How does an antibody grip a surface that mixes oily side chains, small polar groups and positively charged arginines? That is the problem posed by this largely helical site on a putative Se/S carrier protein-like domain-containing protein from Bacillota.

Target sequence: MCFYVSSVTNAMRGKAVLEQNRICSYISRSTDDTIKNGCGYCLLVTSDFEKAEALLRSVGIRIRGSKQMNDAL

Starting antibody Fv: VH: QVQLQQSGPELVRPGVSVKISCKGSGYTFTFYDMHWVKQSHAESLEWIGVIFPAFGQTNYNQKFKDKATMTVDISSSTAYLELARLTSEDSAIYYCARAGENHDYIAYWGQGTLVTVSS VL: DIVMTQTPKFLLVSAGDKVTITCKASQSVSDMLTWYQQKPGQSPKLLIYYASRRAAGVPDRFTGSGYGTDFTFTISTVQAEDLAVYFCQQSLDFPATFGGGTKVEIK

Backbone model:
């Protein structure tokens, strides 16, 4: 699952908090038009999607949207 | 009240290092990222980098990677910027600046620390 | 690096005039653009974040707009106390680059 975040700062913060909670994640630059103008960062989470979303919101990370991704990790 | 209190002015000779402190108060220090910004003249702001106090992670502007070192001391709620091997080009005002609630912008600035490198 | 081109460099205006400052990004920064005011001898102060959101306590005469690469900052009726240098900054990507600044002086 890809969580679209507003900035590189929030992508890095999100990855840090998820790793502290033993949730694997990856950061990629997004140019996808699934969000307005398609510009930003994707925080790619491979498991525990509901827990991951709750953790990200708990540290004030702005999630612009999410998208189910293929298993291309 | 969020306050960022920086250490006082530095007058130093070329080739030495200086370490600037920035004490944060009125908020939970580990919840907010700390940025450092250089102002070499009235119309020149340069982003040096950011440190994430809860994690100790840093990200530097490549221009400053060999010049600047950012650290934190969580127990004293203090961020530090160390500038190495100073030259006259390093003479500037250096600001610490705290991120806003969503970390997508800088919301609070310290008073600045003037560093003067004299020959 | 994302280059922020800020224009004009300098404005000399009368009290009551409208001030317009632009920032252009070398690539899209979405709404991740912030405007700061720096009065003489002071630290920068946050005015506008997310391109158009006014920070708490900032007067209504200060407005921002834009998305992507083209951003505008406006002072609708400039006052003597608005004498300052104004900066934009993008925060989408590292390094979080600033514009070159605009000095606003009042006649």
């Amino acid at each position: 699952m890809c969580f679209y975040v507003s900035s590189v700062t929030n992508a890095m913060r999100g990855k840090a908090v998820l790793e502290q909670n033993r949730i694997c994640s990856y950061i990629s630059r997004s140019t996808d038009d699934t969000i307005k103008n398609g510009c930003g960062y994707c925080l790619l989470v491979t498991s525990d999607f509901e827990k991951a979303e709750a953790l990200l919101r708990s540290v004030g990370i702005r999630i612009r949207g999410s998208k189910q991704m293929n298993d291309a990790l | 009240q969020v306050q960022l209190q920086q250490s006082g002015p530095e007058l130093v000779r070329p080739g030495v290092s200086v370490k600037i402190s920035c004490k944060g108060s009125g908020y939970t220090f580990t919840f907010y990222d700390m940025h450092w910004v250089k102002q070499s003249h009235a119309e020149s702001l340069e982003w040096i980098g950011v440190i994430f106090p809860a994690f100790g992670q840093t990200n530097y502007n490549q221009k400053f990677k060999d010049k600047a070192t950012m650290t934190v001391d969580i127990s004293s709620s203090t961020a530090y910027l160390e500038l190495a091997r100073l030259t006259s080009e390093d003479s500037a005002i250096y600001y610490c600046a705290r991120a806003g609630e969503n970390h997508d912008y800088i919301a609070y600035w310290g008073q600045g620390t003037l560093v003067t490198v004299s020959s | 690096d994302i280059v922020m081109t800020q224009t004009p460099k300098f404005l000399l205006v009368s009290a009551g005039d409208k001030v317009t400052i632009t920032c252009k990004a070398s690539q899209s920064v979405s709404d991740m653009l912030t405007w700061y005011q720096q009065k003489p001898g002071q630290s920068p102060k946050l005015l506008i974040y997310y391109a158009s959101r006014r920070a708490a306590g900032v007067p209504d005469r200060f407005t921002g707009s834009g998305y992507g690469t083209d951003f505008t900052f406006t002072i609708s009726t400039v006052q003597a106390e608005d004498l300052a240098v104004y900066f934009c900054q993008q925060s989408l990507d590292f390094p979080a680059t600033f514009g070159g600044g605009t000095k606003v002086e009042i006649k």

All structures and binding outcomes here are computed predictions, not measurements. Binder residues are marked heavy or light and numbered sequentially along each chain; unmarked residues are the target's. Each design is compared with the parent sequence, the best so far.

Problem 1. Light Tyr50, in CDR-L2, only grazes Arg62. With light Y50W, is predicted binding tightened or loosened?

Solution. Seemingly neither, so the parent sequence stands. The larger ring rests against Arg62 and heavy Asn102 gains a hydrogen bond to the Gly60 backbone, but heavy Phe55 loses its packing against Gln20. These changes may offset one another.

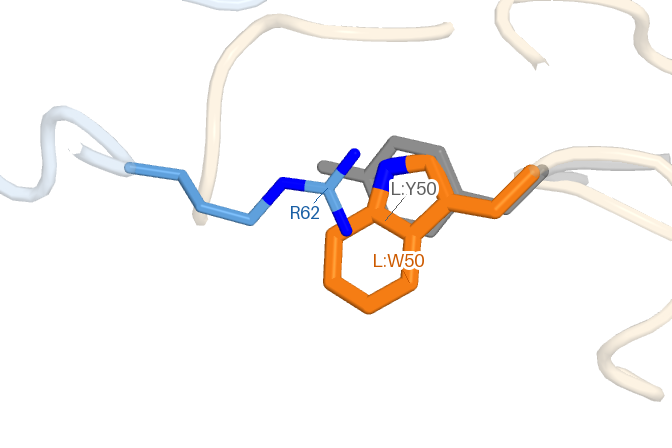
Light Y50W beside Arg62, with the old side chain gray, the new one orange and the target blue. Here and below, any dashes link polar atoms that lie close in one sampled model; only those that persist from model to model count as bonds in the text.

Problem 2. Heavy Phe31, in CDR-H1, brushes Arg13. Is heavy F31N predicted to help or harm binding?

Solution. Neither, really, and it is not kept. Heavy Asn31 hydrogen-bonds to Arg13 through its backbone. The aromatic ring apparently contributes little.

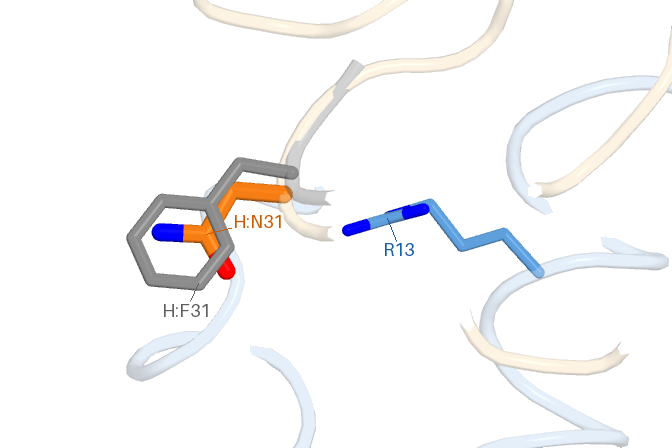
Heavy F31N beside Arg13.

Problem 3. Heavy Phe55, in CDR-H2, lies against helical Ala16, Val17 and Gln20, while heavy Asp104, in CDR-H3, hydrogen-bonds to Ser6, Ser7 and Asn10. Do heavy F55N and D104K together help or hurt modelled binding?

Solution. They hurt, and both are dropped. The variant cannot be placed reliably on the target, so its contacts are unknown. Losing a hydrophobic ring could be responsible, as could replacing a hydrogen-bond acceptor with a positive charge near Arg62.

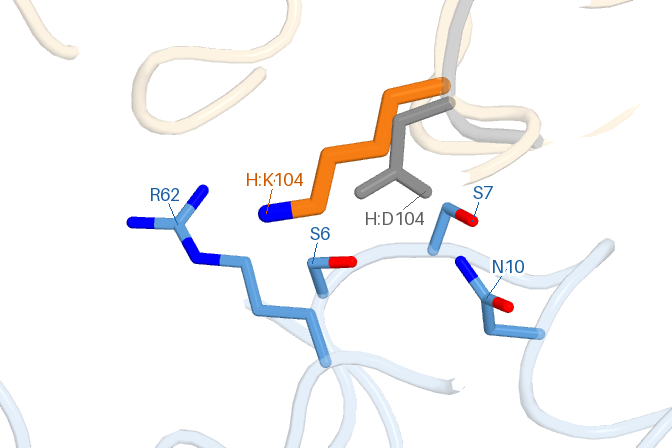
Heavy D104K, laid onto the parent's pose, with Ser6, Ser7, Asn10 and Arg62.

Problem 4. Heavy Phe31 and light Tyr50 make glancing contact with Arg13 and Arg62, respectively. Do heavy F31G and light Y50H tend to improve or spoil predicted binding?

Solution. They seem to do neither, and are set aside. Heavy Gly31 forms a backbone hydrogen bond to Arg13, and light His50 remains at the edge of Arg62. Neither original ring appears essential.

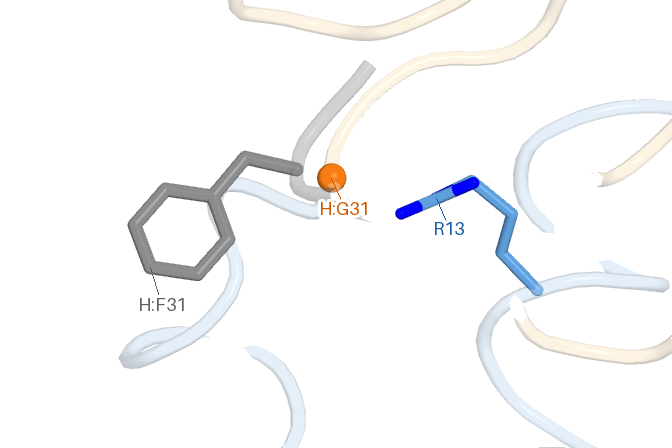
Heavy F31G beside Arg13.

Problem 5. Heavy Asp33, in CDR-H1, forms a salt bridge with Arg13, and heavy Phe52, in CDR-H2, leans on Met12. What is the expected outcome of heavy D33E with F52M?

Solution. Probably unchanged binding, so neither is retained. The longer heavy Glu33 gives up the bridge and meets Thr9, while heavy Met52 preserves the Met12 contact. Either the bridge is dispensable or the new packing compensates.

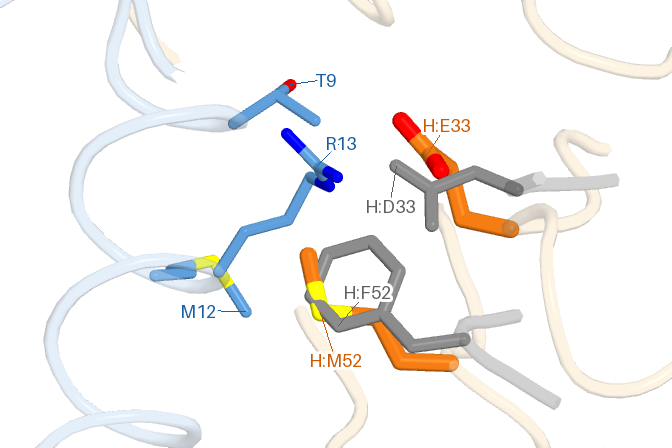
Heavy F52M and D33E with Thr9, Met12 and Arg13.

Problem 6. Light Phe94, in CDR-L3, sits against Val8, Thr9 and Met12, and light Tyr50 skims Arg62. What happens to predicted binding when the binder carries light Y50W and F94H?

Solution. It probably improves, and both enter the parent sequence. Light His94 leaves Met12 but still meets Val8 and Thr9, adding a hydrogen bond to the latter. Light Trp50 lies against Arg62. Heavy Asn102 and heavy His103 hydrogen-bond to the backbones of Gly60 and Val59, respectively, and heavy Asp104 trades its Ser7 bond for a salt bridge with Arg62.

Since light Y50W alone is neutral, the histidine seems to make the difference, at least alongside the tryptophan. A polar ring plausibly suits the threonine hydroxyl.

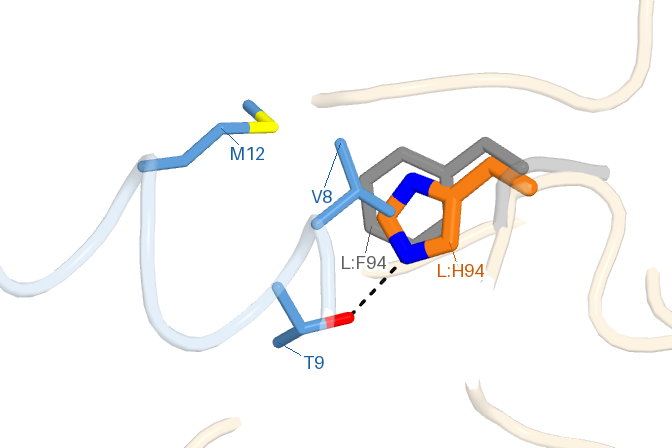
Light F94H with Val8, Thr9 and Met12.

Problem 7. Light Gln27, in CDR-L1, just reaches Arg29. With light Q27L, is computed binding tightened or loosened?

Solution. Seemingly neither, and the glutamine stays. Leucine finds no lasting contact, suggesting a peripheral position.

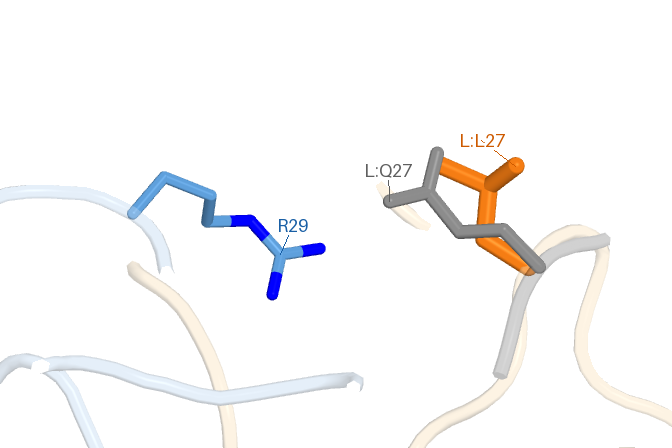
Light Q27L near Arg29.

Problem 8. Heavy Asp104 now hydrogen-bonds to Ser6 and Asn10 and pairs with Arg62, while light Gln27 brushes Arg29. Do heavy D104G and light Q27S help or harm predicted binding?

Solution. They harm it greatly and are discarded. No dependable bound structure emerges. Because light position 27 tolerates leucine, suspicion falls on the glycine, which removes a well-connected carboxylate and may loosen CDR-H3, although it is not tested alone.

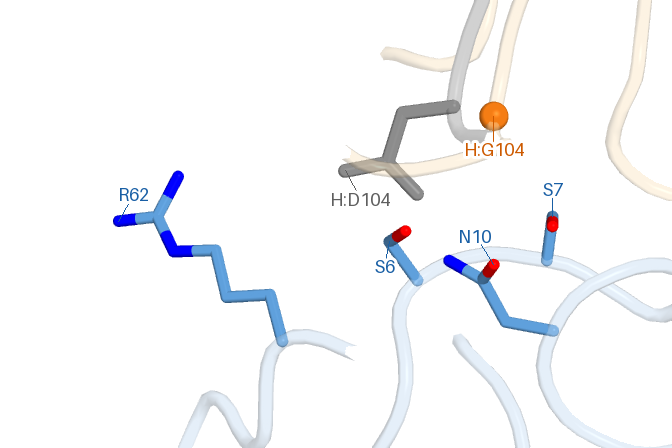
Heavy D104G with Ser6, Ser7, Asn10 and Arg62.

Problem 9. Heavy His103, in CDR-H3, rests on Arg13 and hydrogen-bonds to both it and the Val59 backbone. Light Trp50 covers Arg62. Do heavy H103N and light W50Y help or hurt modelled binding?

Solution. They hurt, so the parent sequence stands. Heavy Asn103 only skims Thr9, Asn10 and Arg13, and light Tyr50 has no stable contact. Arg62 loses its salt bridges to heavy Asp104 and light Asp31, and heavy Asn102 loses its Gly60 bond, although heavy Phe52 gains packing against Arg13. The two original rings may support the surrounding polar network, but their shares cannot be separated here.

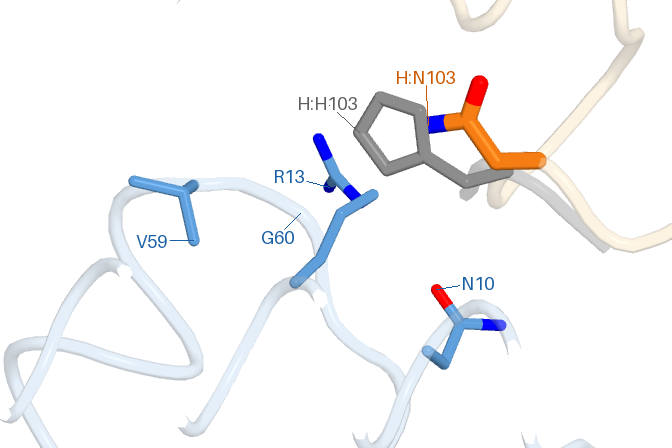
Heavy H103N with Asn10, Arg13, Val59 and Gly60.

Problem 10. In CDR-H2, heavy Phe52 contacts Thr9 and Met12, and heavy Gln57 grazes Met12 and Ala16. Do heavy F52M and Q57K tend to improve or spoil predicted binding?

Solution. They tend to improve it, and both are carried forward. Heavy Met52 fits against Met12 and Arg13, heavy Phe55 also reaches Arg13, and heavy Lys57 lightly touches Ala16 and Glu19. Flexible methionine may fit the helix better, and lysine may be attracted to Glu19 without forming a salt bridge. Neither can take sole credit.

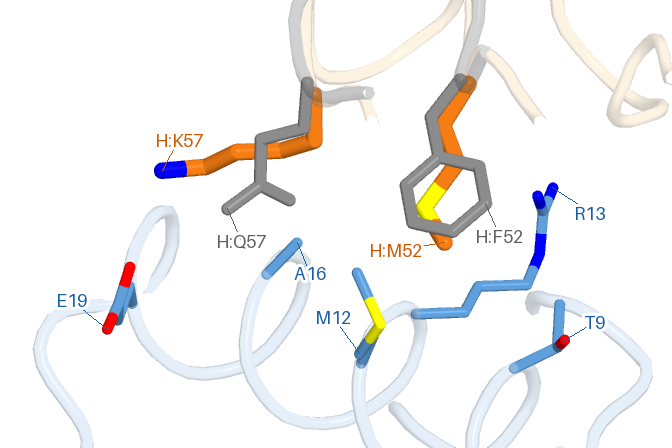
Heavy F52M and Q57K with Thr9, Met12, Arg13, Ala16 and Glu19.

Problem 11. Heavy Ala54, in CDR-H2, makes marginal contact with Gln20. What is the expected outcome of heavy A54R?

Solution. Probably improved binding, and the substitution joins the parent sequence. The arginine extends toward Val17, Gln20 and Val59 but only brushes them. Such faint contacts do not explain the gain.

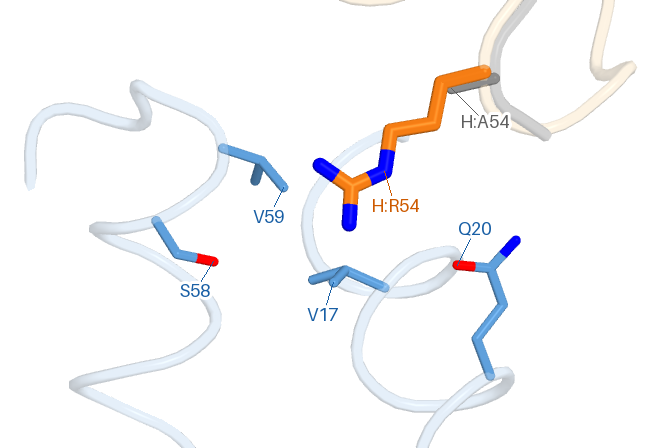
Heavy A54R with Val17, Gln20, Ser58 and Val59.

Problem 12. In the same loop, heavy Pro53 has no persistent target contact, and heavy Asn59 lies against Met12. What happens to predicted binding with heavy P53I and N59A?

Solution. It probably improves, and both are adopted. Heavy Ile53 likewise lacks a steady partner, and heavy Ala59 still meets Met12. Elsewhere, heavy Phe55 gains packing against Val59 and light Ser30 hydrogen-bonds to Arg64, while heavy His103 loses its bond to Val59. Replacing proline may let the loop settle differently, or a methyl group may suit Met12 better than an amide does.

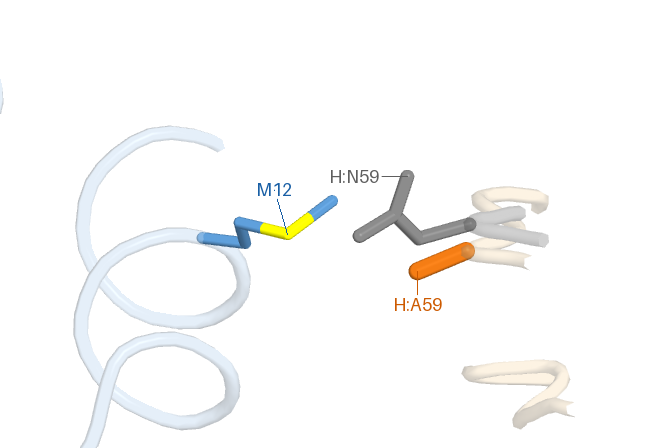
Heavy N59A beside Met12.

Problem 13. Heavy His103 still lies against Arg13 and hydrogen-bonds to it. With heavy H103D, is modelled binding tightened or loosened?

Solution. Loosened, by the look of it, so the histidine stays. Despite its opposite charge, heavy Asp103 forms no salt bridge with Arg13 and rests on Thr9 instead. Asparagine also fails to hold Arg13, suggesting that the ring's reach and flat face matter more here than charge.

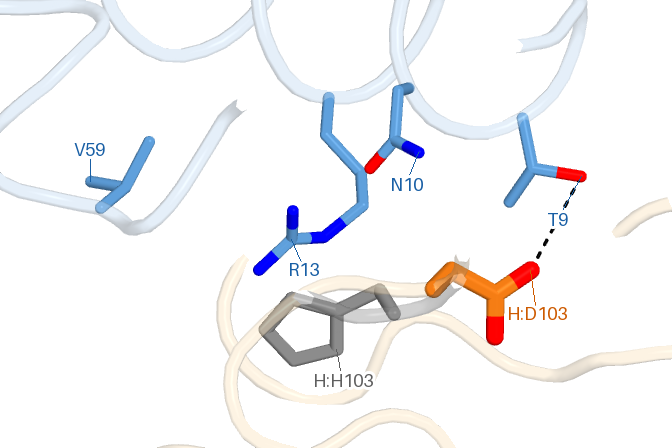
Heavy H103D with Thr9, Asn10, Arg13 and Val59.

Problem 14. Heavy Phe55 spans Arg13, Ala16, Val17, Gln20 and Val59. Heavy Asn102, in CDR-H3, hydrogen-bonds to the Gly60 backbone and, through its own backbone, to Asn10. Do heavy F55V and N102D help or harm predicted binding?

Solution. Neither, really, and they are not kept. Heavy Val55 retains Arg13, Ala16 and Val17 and makes a backbone hydrogen bond to Gln20. Heavy Asp102 keeps the Asn10 bond but exchanges Gly60 for contact with Arg62.

Heavy Val50 now meets Thr9, heavy His103 meets Gly60, and heavy Arg54 bonds to the Ser58 backbone. Meanwhile, light Ser30 loses its bond to Arg64, and light Asp31 and light Asp93 lose their bridges to Arg62 and Arg29, respectively. Heavy-chain gains may balance light-chain losses.

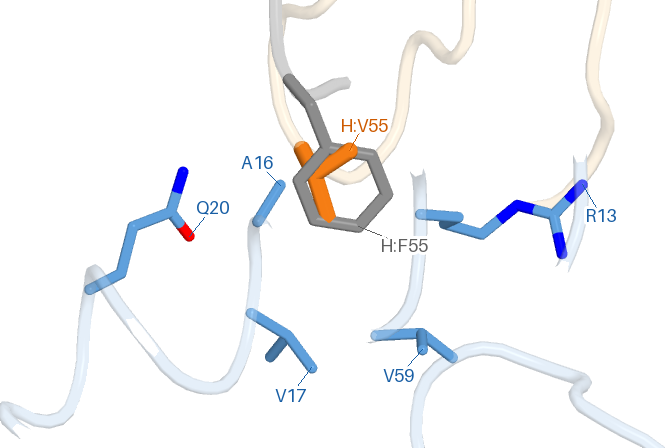
Heavy F55V with Arg13, Ala16, Val17, Gln20 and Val59.

Problem 15. In CDR-L3, light Asp93 forms a salt bridge with Arg29 and both touches and hydrogen-bonds to Tyr41. Light His94 contacts Val8 and hydrogen-bonds to Thr9. Do light D93W and H94W help or hurt predicted binding?

Solution. They hurt badly and are rejected. Light Trp93 lies against Val8 and Tyr41 without the aspartate's polar bonds. Light Trp94 keeps the histidine's contacts and adds Met12. Light Leu92 gains Tyr41, while heavy Met52 loses Thr9. The lost carboxylate is a plausible cause, but the preceding design tolerates losing the Arg29 bridge, so the missing Tyr41 bond or the bulk of adjacent tryptophans may also matter.

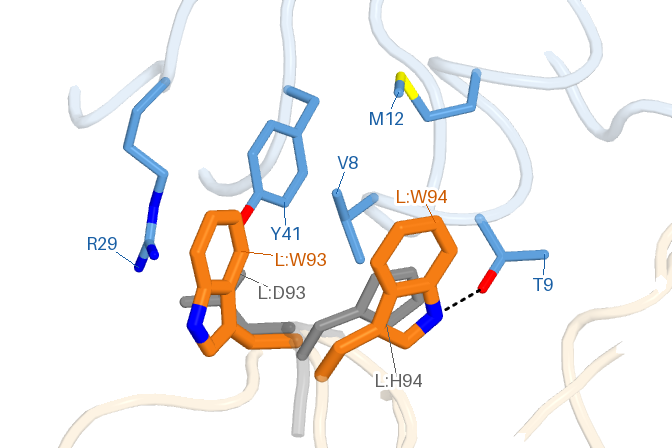
Light H94W and D93W with Val8, Thr9, Met12, Arg29 and Tyr41.

The best design overall comes from Problem 12 and is predicted to bind far better than the start. It carries light Y50W and F94H with heavy F52M, P53I, A54R, Q57K and N59A.

Final sequence: VH: QVQLQQSGPELVRPGVSVKISCKGSGYTFTFYDMHWVKQSHAESLEWIGVIMIRFGKTAYNQKFKDKATMTVDISSSTAYLELARLTSEDSAIYYCARAGENHDYIAYWGQGTLVTVSS VL: DIVMTQTPKFLLVSAGDKVTITCKASQSVSDMLTWYQQKPGQSPKLLIYWASRRAAGVPDRFTGSGYGTDFTFTISTVQAEDLAVYFCQQSLDHPATFGGGTKVEIK

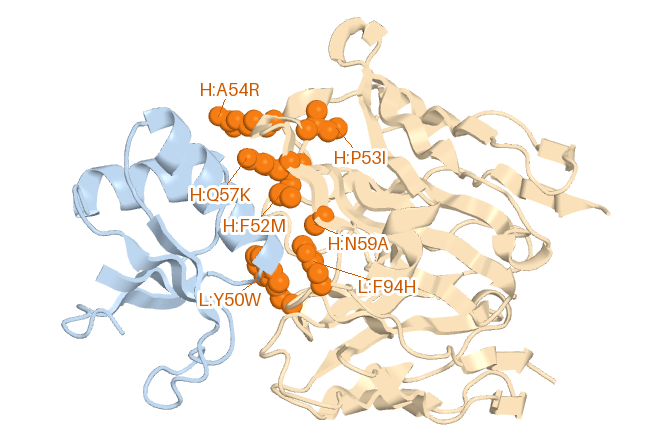
The final complex, with the target pale blue, the binder pale orange and the changed side chains as orange spheres.

Against this target, the predictions favor acids facing the arginines: heavy Asp104 at Arg62, light Asp31 at Arg62 and Arg64, light Asp93 at Arg29 and, perhaps less critically, heavy Asp33 at Arg13. They favor polar rings at heavy 103 and light 94, where histidines both pack and hydrogen-bond, accompanied by light Trp50 against Arg62. Along the helix, they favor nonpolar side chains at heavy 52, 55 and 59, in a loop that also carries heavy Ile53, heavy Arg54 and heavy Lys57. Heavy 31 and light 27 appear tolerant.

The changes to avoid, judging mostly from paired substitutions, are removing the acid at heavy 104, replacing the ring at heavy 103 with a short polar side chain, and filling light 93 and 94 with tryptophans.